Researcher: The target is a transposase-like protein from Pseudomonadota: MSKTTKKFSPEVRDRAIRMVLDHEAEHPSRWAAVSSIAAKIGYSRATLHEWVKKTEVAEPAMAA

The starting antibody Fv is: VH: QVQLQQPGAELVKPGASVKMSCKASGYTFTDHDITWVKQRPGQGLEWIGDIYPQKPITNYNEKFKSKATLTVDTSSSTAYMQLRSLTSEDSAVYYCARFTISDGPDDYVTYYWGQGTSVTVSS VL: DIVLTQSPVSLAVSLGQRATISCRASESVGDDLFDGMYWYQQKPGQAPKLLIYRASNLASGIPARFSGSGSRTDFTLTIHPVEADDVATYYCQQDFFNPLTFGGGTKLEIK

Predicted complex (target, then binder):
Amino acid sequence: MSKTTKKFSPEVRDRAIRMVLDHEAEHPSRWAAVSSIAAKIGYSRATLHEWVKKTEVAEPAMAA
Amino acid sequence: QVQLQQPGAELVKPGASVKMSCKASGYTFTDHDITWVKQRPGQGLEWIGDIYPQKPITNYNEKFKSKATLTVDTSSSTAYMQLRSLTSEDSAVYYCARFTISDGPDDYVTYYWGQGTSVTVSS
Amino acid sequence: DIVLTQSPVSLAVSLGQRATISCRASESVGDDLFDGMYWYQQKPGQAPKLLIYRASNLASGIPARFSGSGSRTDFTLTIHPVEADDVATYYCQQDFFNPLTFGGGTKLEIK
């Protein structure tokens, strides 16, 4: 049985962002993808949404 | 205008359950989650959980998983929270709220709050 | 759970002066990209009202005399100049980790 970590991890952040971007089309909306993934990793939905948004600003060609 | 309408008060007996509503208007209900917050006098605010109406997707504070059940009725644009096995510890004001998180280039966050439902558990 | 400790519990400030409210988190509630710290104002009988989001961003419709600063574990809400309408209780709230948690509140009064 795994525990939900409360501490920030850059590796979890990078994986979570990739999970949203790679699987967004499988959900009715980006927010639905964010909500599903955030629940599993112990970060808030607002955090995961902001992570994805900031990645898109830094790499607009990949996000488009 | 975004509005979240909650009943003002509920008087209930210990051991019973109560189901309170949060009727949304002024936006597309299924596009946004509803967050529930408990506030006891002098004890501040506690996050109960949230529900995204599509699917639906729920997140609960573990502290409240055995106490609260979040549901939605998309045909009436209404979110519900049921509290079970009521005790005096459950006497509080319960708010529903909707977060708005920007998807566009402009960065903004807004919360729309209901006026709260005051639950009184009396013997 | 992330514990948010606000100080002071209450303060009284003269009109026109500066009010400073501190919020300390038990763990960092941010990273190199942003901090998930929010500030609310609540008057008796009303729902909380968002003032500041992501540590330092002024919410829509909030006067510029409210400002937020800080990062990671140490955050500050500043009200300058204090006006009569500012009598309220102020809460910090982290929205970085689940579960979302709130500070215990700081009551501001006019001296």

Modeller: All structures and binding outcomes here come from computation, not measurement.

Researcher: Numbering each chain sequentially, how well does it bind after VL asparagine 98 to aspartate?

Modeller: Predicted binding is about the same. Both residues hydrogen-bond to target Lys6 and Gly42 through backbone contacts, which may explain the tolerance. Aspartate adds packing against target Gly42 and Tyr43, but the starting design remains the reference.

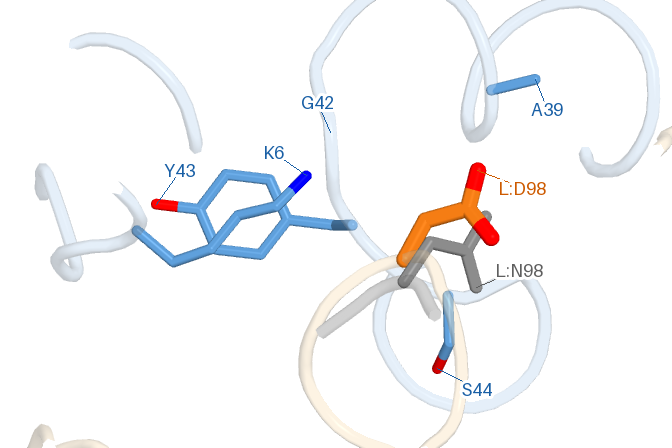
VL asparagine 98 to aspartate, old side chain gray and new orange, with target Lys6, Gly42 and Tyr43 in blue. In every panel, a dashed line is a polar contact in that particular model; the text goes by what most predictions agree on, which may be fewer bonds.

Researcher: Does VH tyrosine 52 to methionine raise binding?

Modeller: It doesn't; computed binding is flat. Methionine keeps target Trp31 but loses Ala32 and the hydrogen bond to Ser29. VH Gln54 picks up that bond, perhaps compensating.

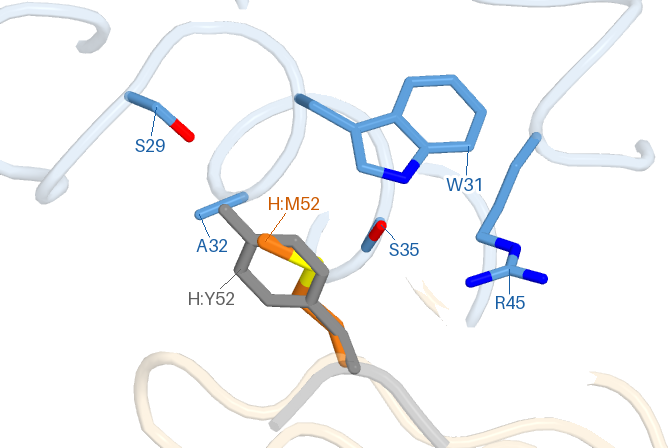
VH tyrosine 52 to methionine, beside target Ser29, Trp31 and Ala32.

Researcher: What is expected from VH isoleucine 101 to valine with VL proline 99 to threonine?

Modeller: Binding is predicted to be impaired relative to the reference. The shorter valine still meets target Trp31 and His49 but misses Ala46, while threonine loses proline's faint contact with target Lys6. Either edit could be responsible.

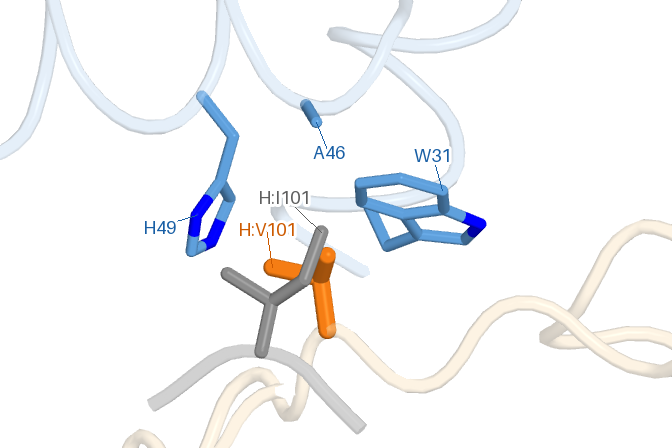
VH isoleucine 101 to valine, with target Trp31, Ala46 and His49.

Researcher: Take VH aspartate 33 to glutamate, VH aspartate 106 to serine, VL arginine 54 to leucine and VL asparagine 98 to aspartate. Which way does binding move?

Modeller: Sharply downward in the prediction, with no reliable bound arrangement. In the reference, VH Asp33 forms a salt bridge with target Arg45, and VL Arg54 with target Glu50. Lengthening one partner and removing the other's charge may disrupt both.

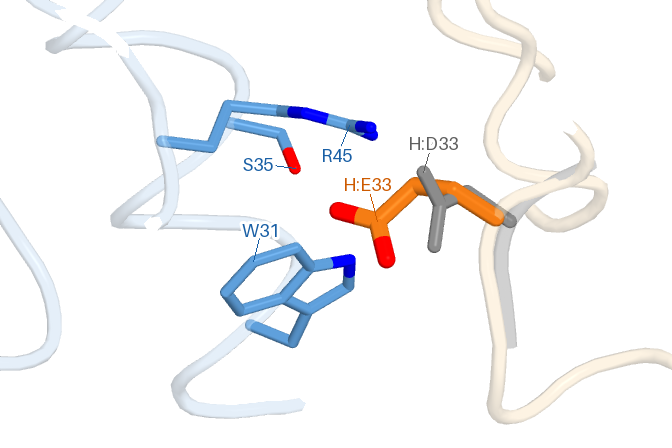
VH aspartate 33 to glutamate, overlaid on the earlier pose, near target Trp31 and Arg45.

Researcher: Does VH glycine 104 to glutamate with VL phenylalanine 96 to leucine compromise binding?

Modeller: Yes, severely, as modelled, and the antibody's placement becomes uncertain. Leucine may not replace the ring's packing against target Tyr43 and Thr47. The glycine only grazes target Lys53, but its loop may need the flexibility.

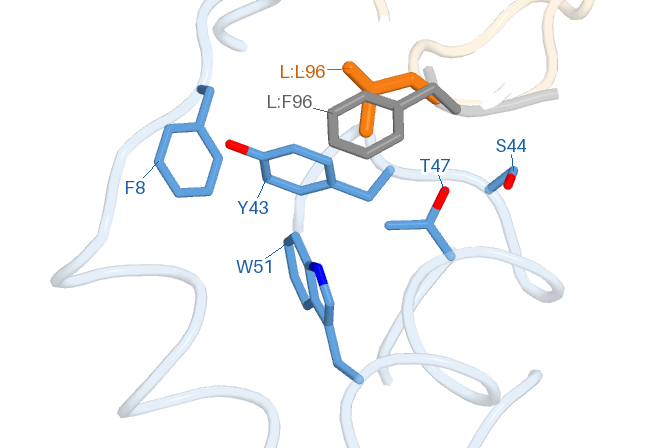
VL phenylalanine 96 to leucine, overlaid on the earlier pose, near target Tyr43, Ser44 and Thr47.

Researcher: With VL leucine 33 to proline, would the antibody lose grip?

Modeller: Yes, its predicted grip loosens greatly. Proline keeps target Lys54 but loses Arg13. Nearby, VL Asp31 loses its salt bridge to target Arg13, and VL Phe34 leaves target Trp51, suggesting that proline's constrained backbone distorts the loop.

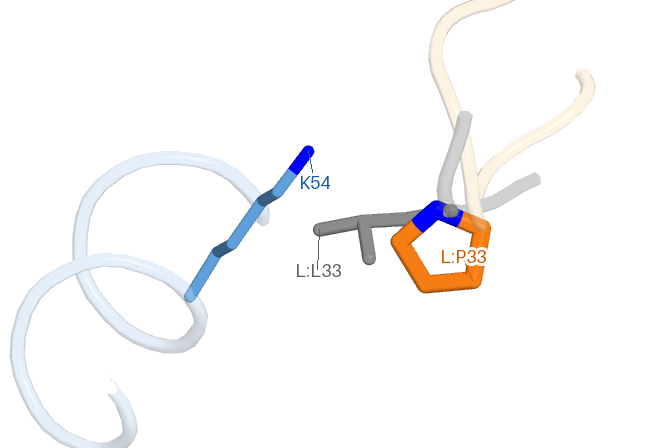
VL leucine 33 to proline near target Lys54, with the old binder overlaid on the new pose.

Researcher: How well does it bind after VH lysine 55 to aspartate?

Modeller: About as well as before, by prediction. Lysine's hydrogen bond to target His27 gives way to a glancing contact with Pro28, and VH Asp103 loses its bond to target His49. Apparently neither bond matters much.

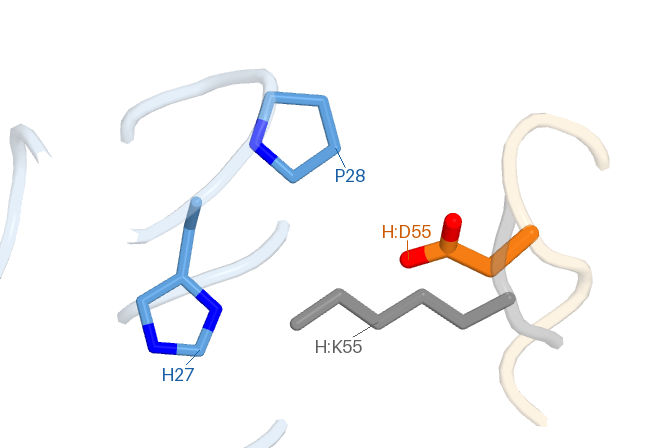
VH lysine 55 to aspartate, beside target His27 and Pro28.

Researcher: Does binding rise with VH aspartate 33 to glutamine, VH aspartate 50 to tyrosine, VH aspartate 106 to tyrosine and VL aspartate 31 to glutamine?

Modeller: It doesn't; computed binding falls steeply, leaving no dependable structure. This round removes both acids paired with target Arg45, VH Asp33 and Asp50, plus VL Asp31, paired with target Arg13. Lost charge pairing is a plausible cause.

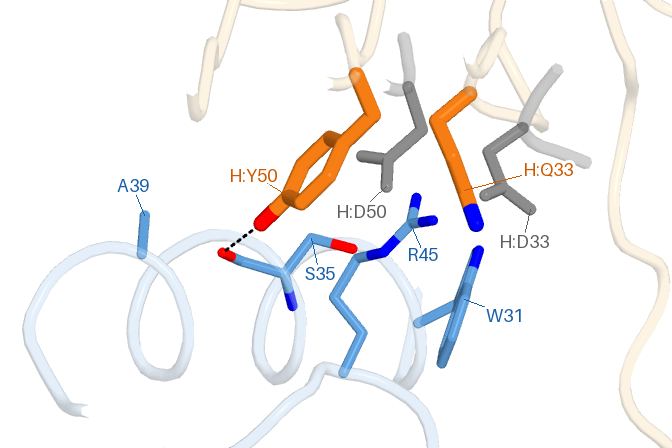
VH aspartate 33 to glutamine and aspartate 50 to tyrosine, near target Trp31 and Arg45.

Researcher: What is the expected outcome of VL phenylalanine 34 to threonine?

Modeller: Predicted binding improves, making this the new reference. Phenylalanine touches target Thr47, Glu50, Trp51 and Lys54, whereas threonine touches only Glu50. However, VL Asp31 and Leu33 now rest against target Trp51, and that leucine gains a backbone hydrogen bond with target Lys54. The smaller residue may let the loop settle closer.

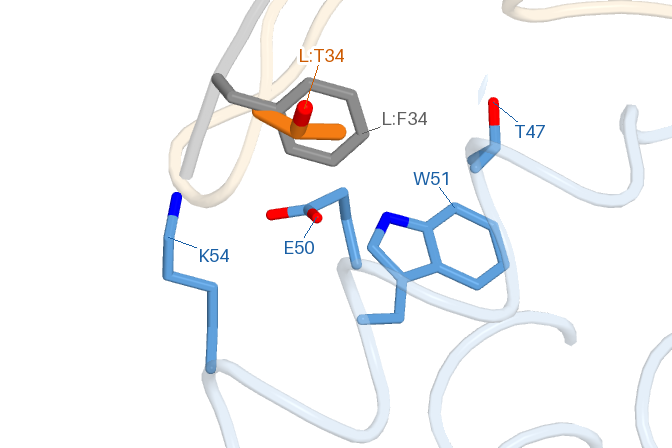
VL phenylalanine 34 to threonine, with target Thr47, Glu50, Trp51 and Lys54.

Researcher: In which direction does VL leucine 33 to isoleucine push binding?

Modeller: Nowhere much, as modelled, so leucine stays. Isoleucine, similarly hydrophobic, still meets target Arg13, Trp51 and Lys54, although the backbone bond with Lys54 and VL Asp31's packing against Trp51 disappear.

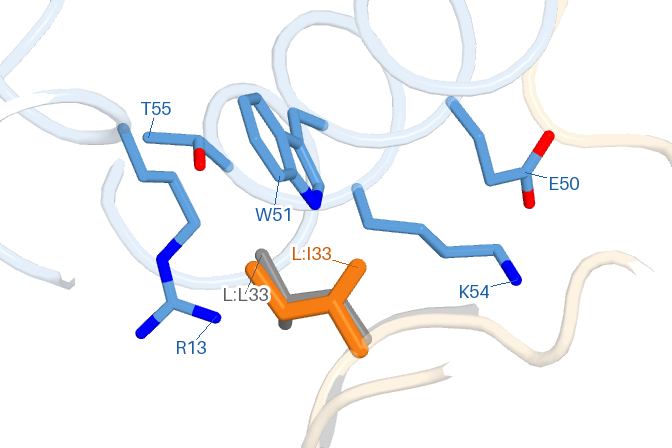
VL leucine 33 to isoleucine, among target Arg13, Trp51 and Lys54.

Researcher: In VL, do aspartate 31 to methionine, arginine 54 to asparagine, phenylalanine 97 to asparagine and asparagine 98 to tyrosine together compromise binding?

Modeller: Yes, the predicted loss is large, and no trustworthy complex emerges. The edits remove charges paired with target Arg13 and Glu50, and a ring lying against target Lys6, Lys7 and Tyr43. Their individual costs can't be separated.

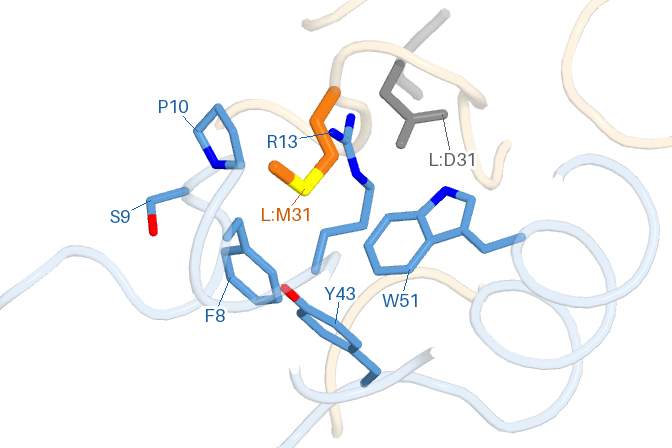
VL aspartate 31 to methionine, near target Phe8, Arg13 and Trp51.

Researcher: Would VH aspartate 50 to glutamate with VL aspartate 95 to asparagine loosen the grip?

Modeller: No, it is expected to tighten, and both edits join the reference. Glutamate preserves the salt bridge to target Arg45, and asparagine the hydrogen bonds to target Ser44 and Thr47, so those contacts don't explain the gain. New packing may contribute: VH Asn59 against target Ala39, and VL Glu27 against target Lys6.

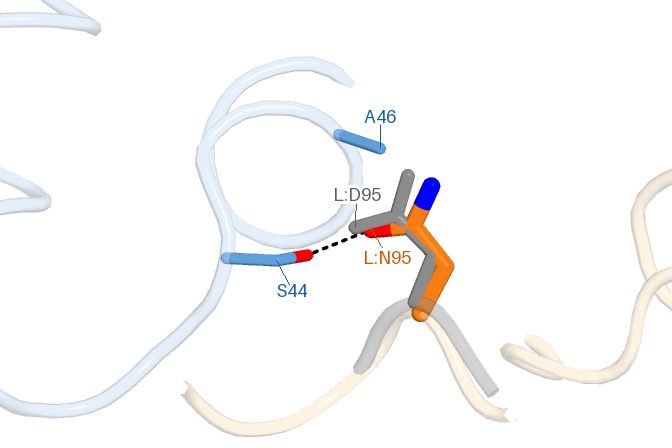
VL aspartate 95 to asparagine, beside target Ser44 and Ala46.

Researcher: How does it bind after VH lysine 55 to glutamate, VH phenylalanine 99 to leucine, VL aspartate 32 to glutamate and VL asparagine 98 to serine?

Modeller: Better, by prediction, so all four carry forward. Where lysine only brushes target His27, VH Glu55 hydrogen-bonds to it and packs against target Pro28. VL Glu32 keeps the salt bridge to target Arg13, and VL Ser98 the backbone bonds to target Lys6 and Gly42. VH Leu99 loses target Trp31, while VH Ile57 gains a backbone bond with target Arg45. No single edit can be credited.

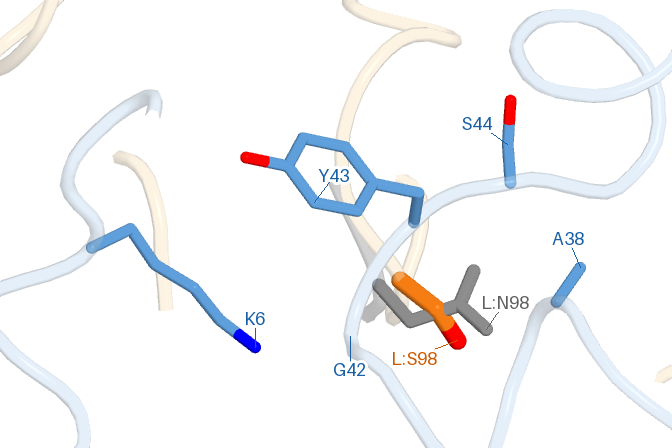
VL asparagine 98 to serine, near target Lys6, Gly42 and Tyr43.

Researcher: Does binding rise with VH glutamate 50 to aspartate, VH isoleucine 57 to leucine, VL leucine 33 to isoleucine and VL asparagine 95 to aspartate?

Modeller: It doesn't; modelled binding drops. This undoes the earlier favorable pair, and VH Asn59 leaves target Ala39. VH Leu57 also loses target Ser36 and Arg45, and VL Ile33 lacks the backbone bond with target Lys54. Several losses may add up.

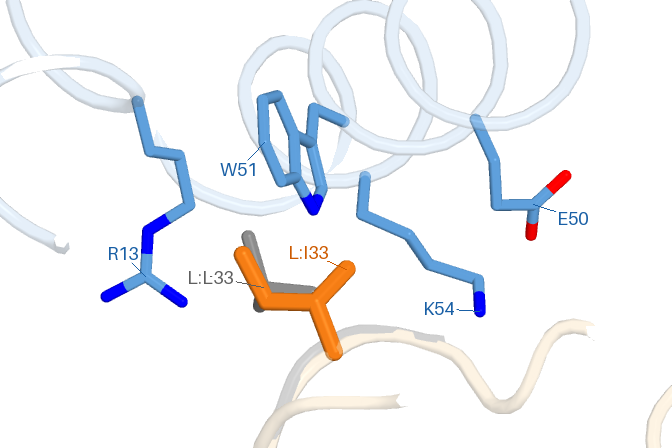
VL leucine 33 to isoleucine, with target Arg13, Glu50, Trp51 and Lys54.

Researcher: What is expected from VH isoleucine 57 to leucine with VH asparagine 59 to isoleucine?

Modeller: Predicted binding is impaired, so the reference stands. Of target Ala32, Ser35, Ser36 and Arg45, VH Leu57 retains only Ser35, although VH Ile59 adds packing against Arg45. Isoleucine's branching at VH 57 may fit this helical surface better, but that edit never appears alone.

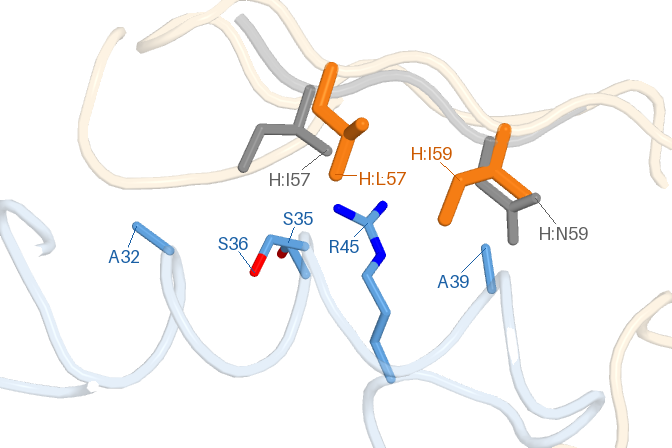
VH isoleucine 57 to leucine and asparagine 59 to isoleucine, near target Ser35, Ala39 and Arg45.

Researcher: Which design is best overall?

Modeller: It carries VH Glu50, Glu55 and Leu99 with VL Glu32, Thr34, Asn95 and Ser98, and is predicted to bind far better than the start: VH: QVQLQQPGAELVKPGASVKMSCKASGYTFTDHDITWVKQRPGQGLEWIGEIYPQEPITNYNEKFKSKATLTVDTSSSTAYMQLRSLTSEDSAVYYCARLTISDGPDDYVTYYWGQGTSVTVSS VL: DIVLTQSPVSLAVSLGQRATISCRASESVGDELTDGMYWYQQKPGQAPKLLIYRASNLASGIPARFSGSGSRTDFTLTIHPVEADDVATYYCQQNFFSPLTFGGGTKLEIK

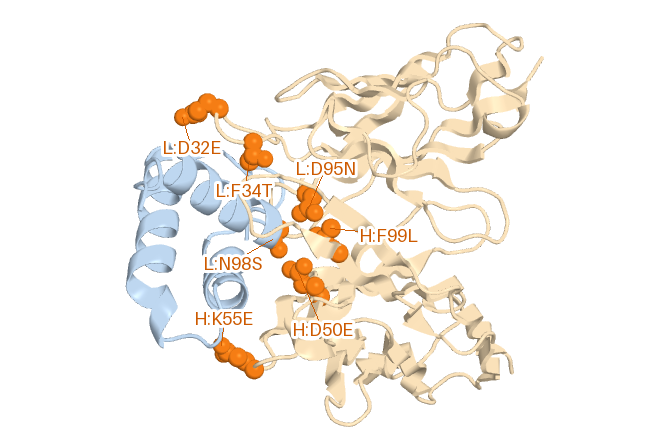
The final complex, target pale blue and binder pale orange, with side chains that differ from the start as orange spheres.

Researcher: What does this target want from a binder?

Modeller: The predictions favor complementary charges: acids at VH 33 and 50 for target Arg45, acids at VL 31 and 32 for target Arg13, and VL Arg54 for target Glu50. They favor hydrophobic packing too, with VH Ile57 along target Ala32, Ser35 and Ser36, VH Ile101 against target Trp31, and VL Phe96 and Phe97 around target Tyr43. That evidence comes from contacts and combined edits.

Single edits favor threonine over bulky phenylalanine at VL 34 and leucine or isoleucine at VL 33, with some latitude at VH 52, VH 55 and VL 98. The predictions argue against proline at VL 33 and against stripping several salt bridges at once.